Refining a nanobody against a Lactobacillus M48 family metalloprotease

The starting design is a nanobody of 122 residues, modelled against an M48 family metalloprotease from Lactobacillus. The target sequence may represent just one domain of that protein.

Target: MRNLGKEELIEYLLNYAFKQSLSYILVKGETYDPALSFKNAHKMVINTNWHTSNELPFIIGHEIGHLMLGDSGIAY

Starting nanobody: DVQLVESGGGSVQAGGSLRLSCAASGRTSSIEVMAWFRQAPGKEREFVVAILIDTGYPSYADSVKGRFTISVDNAKDTVYLQMNSLKPEDTAVYYCAAVGWDSETNEYLYYWGLGTQVTVSS

Here is the predicted structure of the unmutated complex.
Amino acid sequence: MRNLGKEELIEYLLNYAFKQSLSYILVKGETYDPALSFKNAHKMVINTNWHTSNELPFIIGHEIGHLMLGDSGIAY
Amino acid sequence: DVQLVESGGGSVQAGGSLRLSCAASGRTSSIEVMAWFRQAPGKEREFVVAILIDTGYPSYADSVKGRFTISVDNAKDTVYLQMNSLKPEDTAVYYCAAVGWDSETNEYLYYWGLGTQVTVSS
């Protein structure tokens, strides 16, 4: 069994988003700039310079959750 | 690559309205998102609203939903923020921001204006 690092988790989540037809922009923002989601466009903006980089996988998963659940219960 | 100039700030009484404008210049065709952030003294910069330039779809912070409306005029490379039902807690410097592809660094970057003051008195 392989241990997923932060970068591997990020890649997994972004590939999952792509497979779900969600689009994303990876932006280099300031350290406290938040992620954004546009539910009607199924798009998210992720700050790659977020102040706590270990949180990035959870932030991405949270935004994916917003986009997926707002689509009326798309099943896993 | 992009310069942003805000205008329309000022002072109003609680319950009042203001309309902010942000004009973009420079390499504006690379802009995908425009946004408003705000910062009150001694606080971190806070997201207010963003809009996708190509579709016009917005995303609002919960604290401003139903009171603030963002719109875009692509012919003028300008976004507007209509702020209604203003509260004293909306007092802040409001910054226009844009997310665009930067051709020098080959990455998406934020571009920022200098800000415009909004003061809401009770």
């Amino acid at each position: 069994m392989r241990n997923l690092g932060k970068e591997e988790l990020i890649e997994y989540l972004l590939n999952y988003a792509f497979k779900q037809s969600l689009s994303y922009i990876l932006v280099k923002g300031e350290t406290y700039d938040p992620a954004l989601s546009f539910k009607n466009a199924h798009k998210m903006v992720i700050n790659t310079n977020w102040h706590t980089s270990n949180e990035l996988p959870f932030i991405i998963g949270h935004e994916i959750g917003h986009l997926m659940l707002g689509d009326s219960g798309i099943a896993y | 690559d992009v310069q942003l100039v805000e205008s329309g700030g000022g002072s109003v009484q609680a319950g009042g309205s203001l309309r902010l404008s942000c004009a973009a210049s420079g390499r504006t065709s690379s802009i995908e998102v425009m946004a408003w952030f705000r910062q009150a003294p001694g606080k971190e910069r806070e997201f207010v609203v963003a809009i996708l330039i190509d579709t016009g779809y917005p995303s609002y912070a919960d604290s401003v939903k139903g009171r603030f409306t963002i719109s875009v005029d692509n012919a003028k490379d300008t976004v507007y923020l209509q702020m209604n039902s203003l509260k004293p807690e909306d007092t802040a410097v409001y910054y226009c921001a844009a997310v665009g592809w930067d051709s020098e660094t080959n990455e998406y970057l934020y571009y920022w204006g200098l800000g415009t003051q909004v003061t809401v008195s009770s």

Residues are numbered sequentially along each chain, without an antibody numbering scheme. All structures and outcomes here come from computation, and none has been tested in the laboratory.

The nanobody meets the target with its three binding loops, the CDRs, and with part of its framework. From CDR3, Val99, Glu107, Tyr108 and Tyr110 lie along the target's strand and loop between Ile25 and Asp33, with Tyr108 making a backbone hydrogen bond to the target's Lys28. In CDR1, Glu32 rests on the target's Ile25, and Val33 on its Phe38.

That aromatic ring also touches Ala50, Leu52 and Ser59 of CDR2, while nearby Tyr57 leans on the target's helical Asn40 and Ala41. The framework's Phe37 and Phe47 cover the target's Pro34 and Leu36, and its Arg45 forms a salt bridge with the target's Asp33.

Each step makes one or more replacements in the incumbent, the best design so far, and is judged against it.

Step 1. With Leu52→Phe in CDR2, computed binding goes down. The leucine sits against the target's Phe38 and Lys43, whereas the variant has no reliable pose from which to read contacts. Both side chains are hydrophobic, so the likely problem is that a larger, rigid ring does not fit the space leucine fills. Leu52 stays.

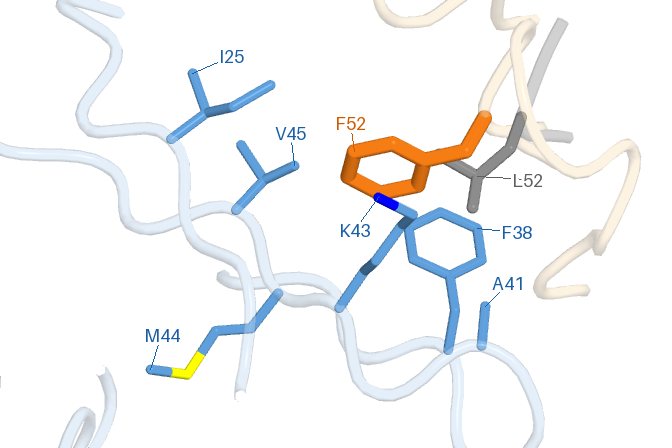
Leu52→Phe near the target's Phe38 and Lys43, with the old side chain in gray, the new one in orange and target residues in blue. Throughout, dashed lines are the polar contacts of just the one model drawn; a bond that most other predictions lack is treated as absent in the text.

Step 2. Ile51→Val, also in CDR2, leaves computed binding about level. Either side chain only grazes the target's Phe38, so removing a carbon changes little at the interface. The nanobody's Tyr57 picks up contact with Phe38 and a hydrogen bond to the target's Asn40 backbone, but with no net benefit. The incumbent is unchanged.

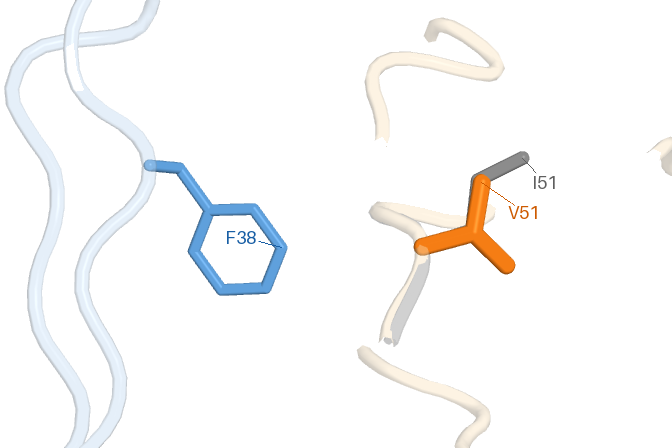
Ile51→Val beside the target's Phe38.

Step 3. Next comes Glu107→Tyr in CDR3, and computed binding holds steady. The tyrosine lies against the target's Lys28 as the glutamate does. That glutamate has no salt bridge to the lysine, which may be why its charge is dispensable. Elsewhere, the nanobody's Arg45 and Tyr110 gain hydrogen bonds to the target backbone and Leu109 reaches Lys28, while Val99 loses the target's Val27. Glu107 is retained.

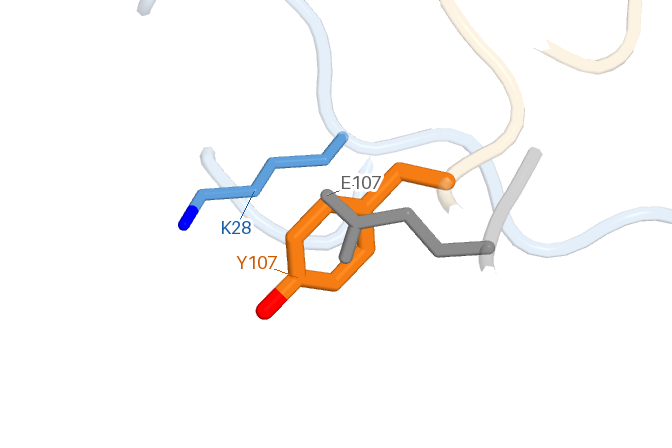
Glu107→Tyr next to the target's Lys28.

Step 4. Val33→Lys in CDR1 sends computed binding sharply down. The valine touches the target's Phe38, in a hydrophobic neighborhood that includes Ile25, Leu36 and Val45. The lysine variant cannot be placed with confidence. A long, charged side chain would probably have to give up its surrounding water here without finding a partner charge. The replacement is discarded.

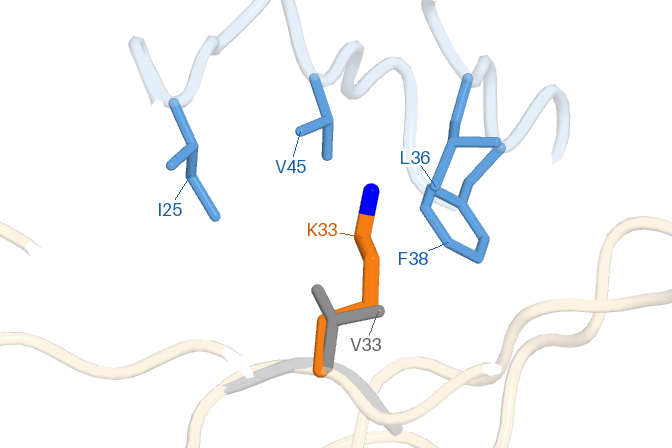
Val33→Lys among the target's Ile25, Leu36, Phe38 and Val45, with the variant overlaid on the incumbent's pose.

Step 5. Two CDR3 replacements, Val99→Gly and Tyr108→Ser, together bring computed binding far down. In the incumbent, Val99 covers the target's Val27, and Tyr108 covers both Ile25 and Val27. No dependable pose emerges for the variant. Glycine and serine offer much less nonpolar surface to this strand, and glycine may also loosen the loop, but the pair does not reveal which loss matters more. Neither is kept.

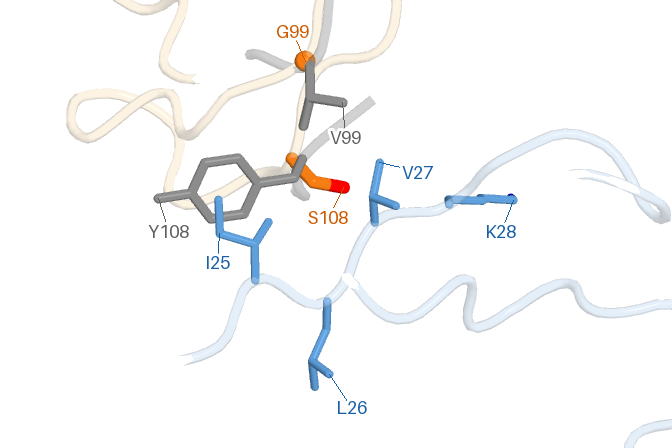
Val99→Gly and Tyr108→Ser along the target's Ile25 to Lys28, with the variant overlaid on the incumbent's pose.

Step 6. Computed binding goes down with Pro58→Ile in CDR2. The proline only brushes the target's Phe38, and the isoleucine makes no consistent target contact, though the nanobody's Leu109 gains one with Lys28. These small shifts hardly explain the result. Proline restricts backbone motion, so it may help hold its neighbors in place. Pro58 remains.

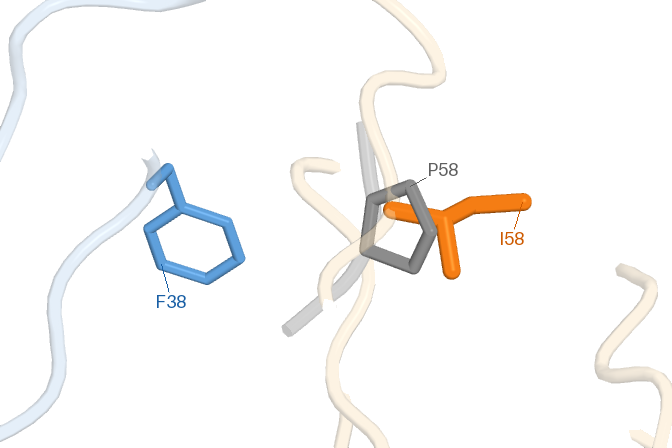
Pro58→Ile near the target's Phe38.

Step 7. When Tyr57→Ser in CDR2 is paired with Tyr110→Lys in CDR3, computed binding goes up. Position 57 goes from resting on the target's Asn40 and Ala41 to only skimming them and Phe38. Position 110 trades the tyrosine's contacts with the target's Val27, Gly29 and Asp33 for a salt bridge to Asp33. In the framework, Phe47 gains contact with the target's Pro34, and Trp112 with its Glu30.

A positive charge plausibly suits this acidic loop, although the step cannot divide the credit between the two replacements. Both enter the new incumbent.

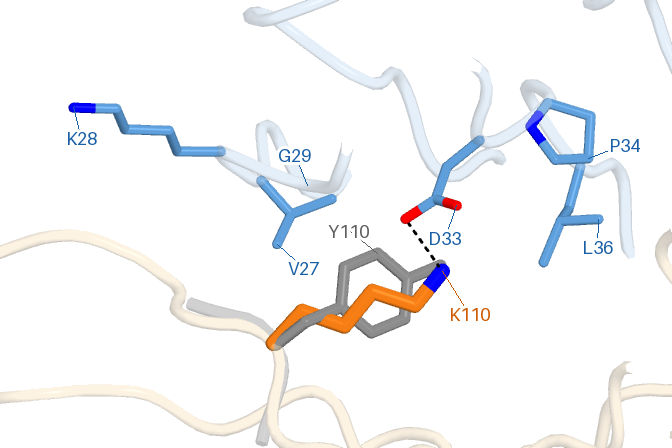
Tyr110→Lys beside the target's Val27, Gly29 and Asp33.

Step 8. Ser59→Asn in CDR2 takes computed binding up. The serine hydrogen bonds to the backbone of the target's Ser37 and touches Phe38. Asparagine preserves both interactions, and adds a hydrogen bond to the target's Gly73 backbone and contact with Ile74. Its longer side chain ends in an amide that can donate and accept hydrogen bonds, which apparently lets it bridge two target strands. Asn59 is carried forward.

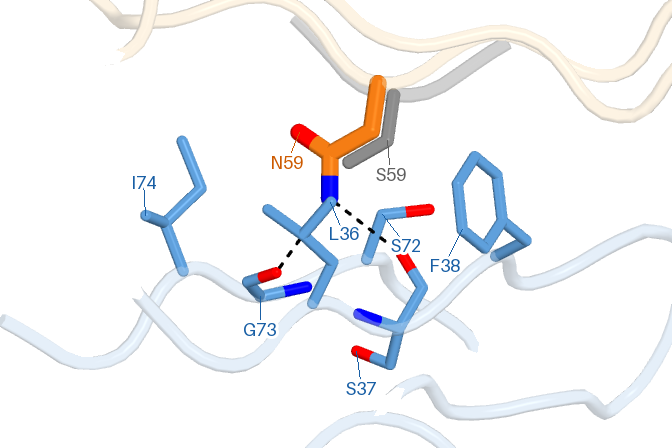
Ser59→Asn with the target's Ser37, Phe38, Gly73 and Ile74.

Step 9. Combining Ile51→Ala and Asn59→Glu in CDR2 drives computed binding steeply down. Ala51, like the isoleucine, scarcely reaches the target's Phe38. Glu59 lies against Ser37 and Phe38 and hydrogen bonds to the target's Lys39 backbone, but the bonds to Ser37 and Gly73 are gone, as is the contact with Ile74. The nanobody's Arg45 gains a salt bridge to the target's Glu30, while its Phe37 loses touch with Asp33.

A charged glutamate side chain cannot donate hydrogen bonds, which could account for the broken bridge. Alanine may also weaken the loop's internal support, so neither replacement can be blamed alone. Both are dropped.

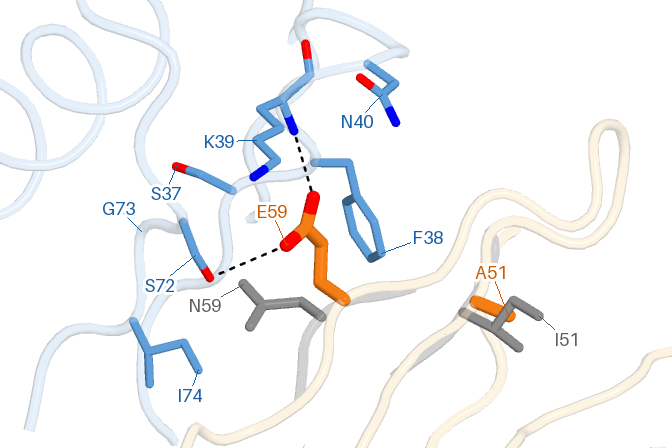
Ile51→Ala and Asn59→Glu near the target's Ser37, Phe38, Lys39, Gly73 and Ile74.

Step 10. After Gly100→Leu in CDR3, computed binding goes up. Neither residue makes lasting contact with the target, but the nanobody's Glu107 and Leu109 now settle against the target's Lys28. The effect seems indirect: leucine allows fewer backbone conformations than glycine and may steady the loop in a useful shape. This variant becomes the incumbent.

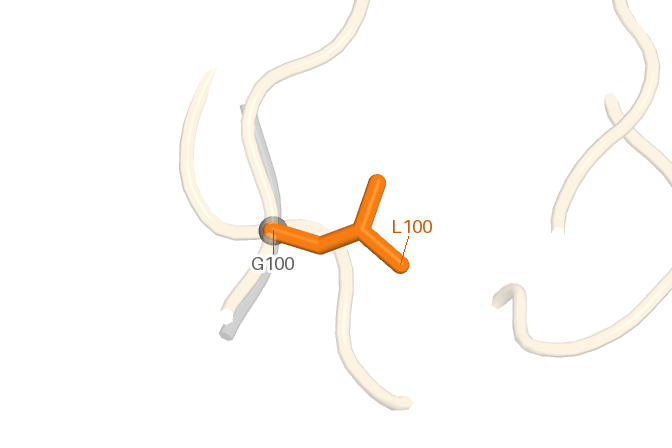
Gly100→Leu, with no target residue close enough to be drawn.

Step 11. Ser57→Trp in CDR2 and Leu109→Thr in CDR3 move computed binding down. In the current incumbent, Ser57 sits against the target's Phe38. Tryptophan contacts the target's Asn40 instead, and the nanobody's Ala50 also loses Phe38. Thr109 gives up the leucine's contact with the target's Lys28. The bulky ring may push CDR2 away, or the shorter threonine may leave the lysine's hydrocarbon stem uncovered, or both. The incumbent stands.

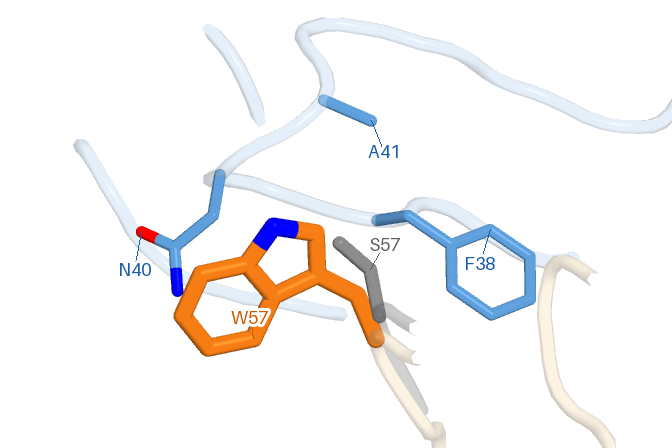
Ser57→Trp near the target's Phe38, Asn40 and Ala41.

Step 12. Asn59→Ser and Lys110→Tyr restore two starting residues, and computed binding goes down a long way. Ser59 still holds the target's Ser37 and Phe38 but misses Gly73 and Ile74. Tyr110 returns to the target's Val27 and Gly29, with no salt bridge to Asp33. The nanobody's Phe47, Tyr108 and Trp112 also lose the target's Ile74, Leu26 and Glu30, respectively. The result agrees with steps 7 and 8, though it does not separate the two positions. Asn59 and Lys110 stay.

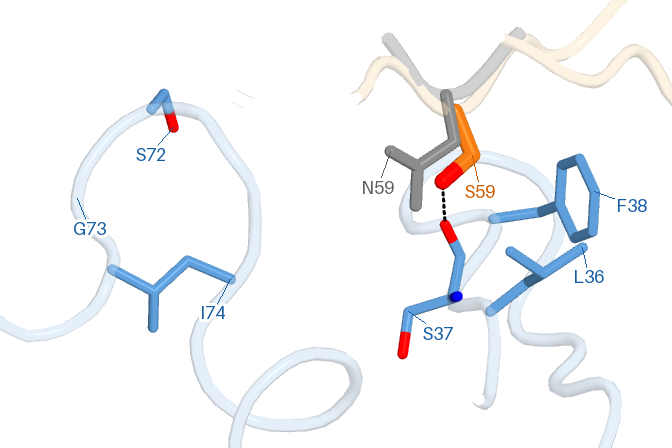
Asn59→Ser with the target's Ser37, Phe38, Gly73 and Ile74.

Step 13. Thr55→Ser in CDR2 makes no clear difference to computed binding. Both residues sit at the edge of the interface, just within reach of the target's Ala41. Serine keeps the hydroxyl and lacks only a methyl group, which seems to do little here. The incumbent keeps Thr55.

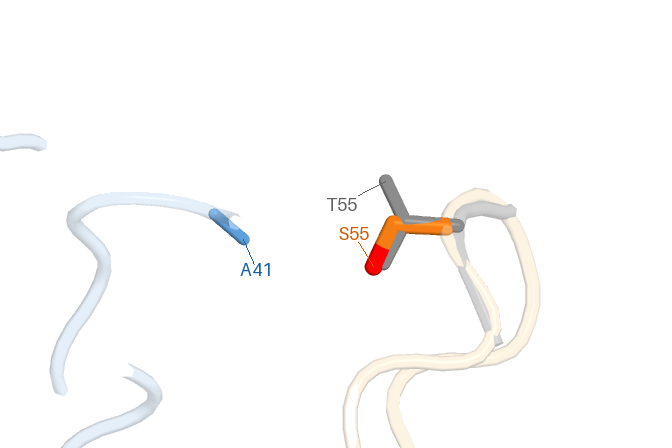
Thr55→Ser beside the target's Ala41.

Step 14. Under Lys110→Asn in CDR3, computed binding goes down. The lysine lies against the target's Asp33 and pairs with its charge, whereas the shorter, neutral asparagine offers only a hydrogen bond. The nanobody's Arg45 takes up a salt bridge to Asp33 and touches the target's Glu30, while Tyr108 loses the target's Leu26. As a single replacement, this step shows that lysine is preferred over asparagine, probably for its charge and reach. Lys110 is kept.

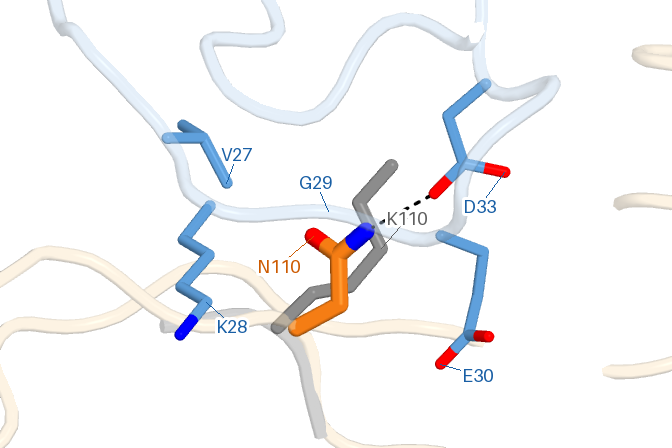
Lys110→Asn near the target's Glu30 and Asp33.

Step 15. With Glu32→Val in CDR1 and Lys110→Glu in CDR3, computed binding goes down heavily. The nanobody adopts a different pose, in which position 32 leaves the target's Ile25 for Ile74. Glu110 abandons Asp33 for the target's Phe38, Lys39 and Asn40, hydrogen bonding to the backbone of the latter two and to Ser72. Repulsion between Glu110 and Asp33 could disfavor the earlier pose, but the valine's part is unknown. Neither replacement is adopted.

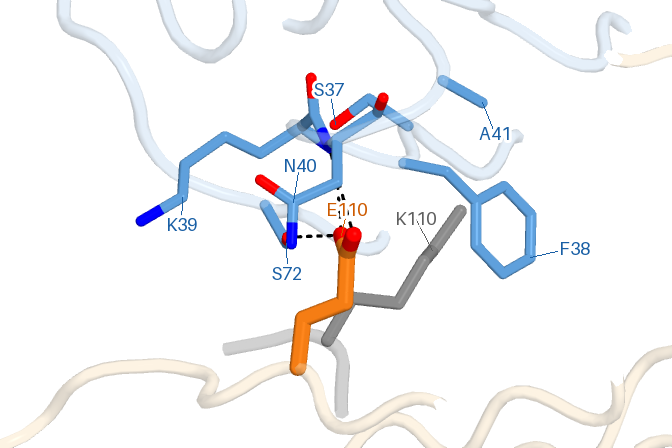
Lys110→Glu with the target's Phe38, Lys39, Asn40 and Ser72, with the incumbent overlaid on the variant's pose.

Step 16. Ala50→Val and Ser57→Met, both in CDR2, push computed binding far down. The small alanine and serine each sit against the target's Phe38, and the variant yields no trustworthy pose. Enlarging both may crowd the ring, however well hydrophobic side chains suit it in principle. Their separate effects are unresolved, and the incumbent stays.

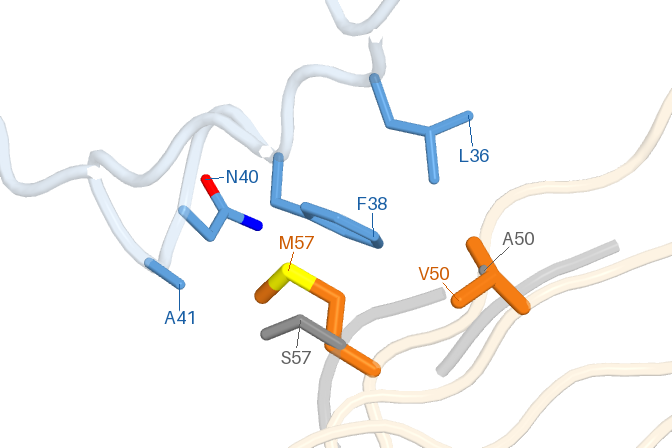
Ala50→Val and Ser57→Met near the target's Leu36, Phe38, Asn40 and Ala41.

The best design overall is the incumbent from step 10, carrying Tyr57→Ser, Ser59→Asn, Gly100→Leu and Tyr110→Lys. Its computed binding is far above that of the starting design, and its interface is predicted with confidence.

Final nanobody: DVQLVESGGGSVQAGGSLRLSCAASGRTSSIEVMAWFRQAPGKEREFVVAILIDTGSPNYADSVKGRFTISVDNAKDTVYLQMNSLKPEDTAVYYCAAVLWDSETNEYLKYWGLGTQVTVSS

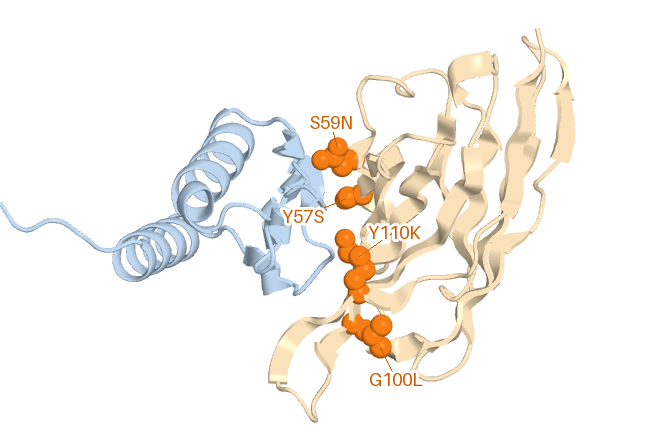
The whole final complex, with the target in pale blue, the nanobody in pale orange and the side chains that differ from the start as orange spheres.

Against this target, the predictions favor a close, uncrowded fit around its Phe38, provided by a small Ala50 and an aliphatic Leu52. Ser57 also fits there, though it was never tested alone. Along the target's Ile25 to Lys28, they favor keeping the nonpolar cover of Val99, Tyr108 and Leu109, with Leu100 apparently supporting the loop. The framework's Phe37 and Phe47, never varied, cover the target's Pro34 and its neighbors.

The favored polar contacts come from a neutral amide at nanobody position 59, linking the target's Ser37 and Gly73 backbones, and a long, positive side chain at 110, facing its Asp33. Modest replacements at 51 and 55, and tyrosine at 107, make little predicted difference. The predictions argue against lysine at 33, a phenyl ring at 52, isoleucine in place of Pro58 and loss of the charge at 110. Less certainly, since the evidence comes from paired replacements, they also disfavor added bulk at 50 and 57, smaller residues at 99, 108 and 109, and acidic side chains at 59 or 110.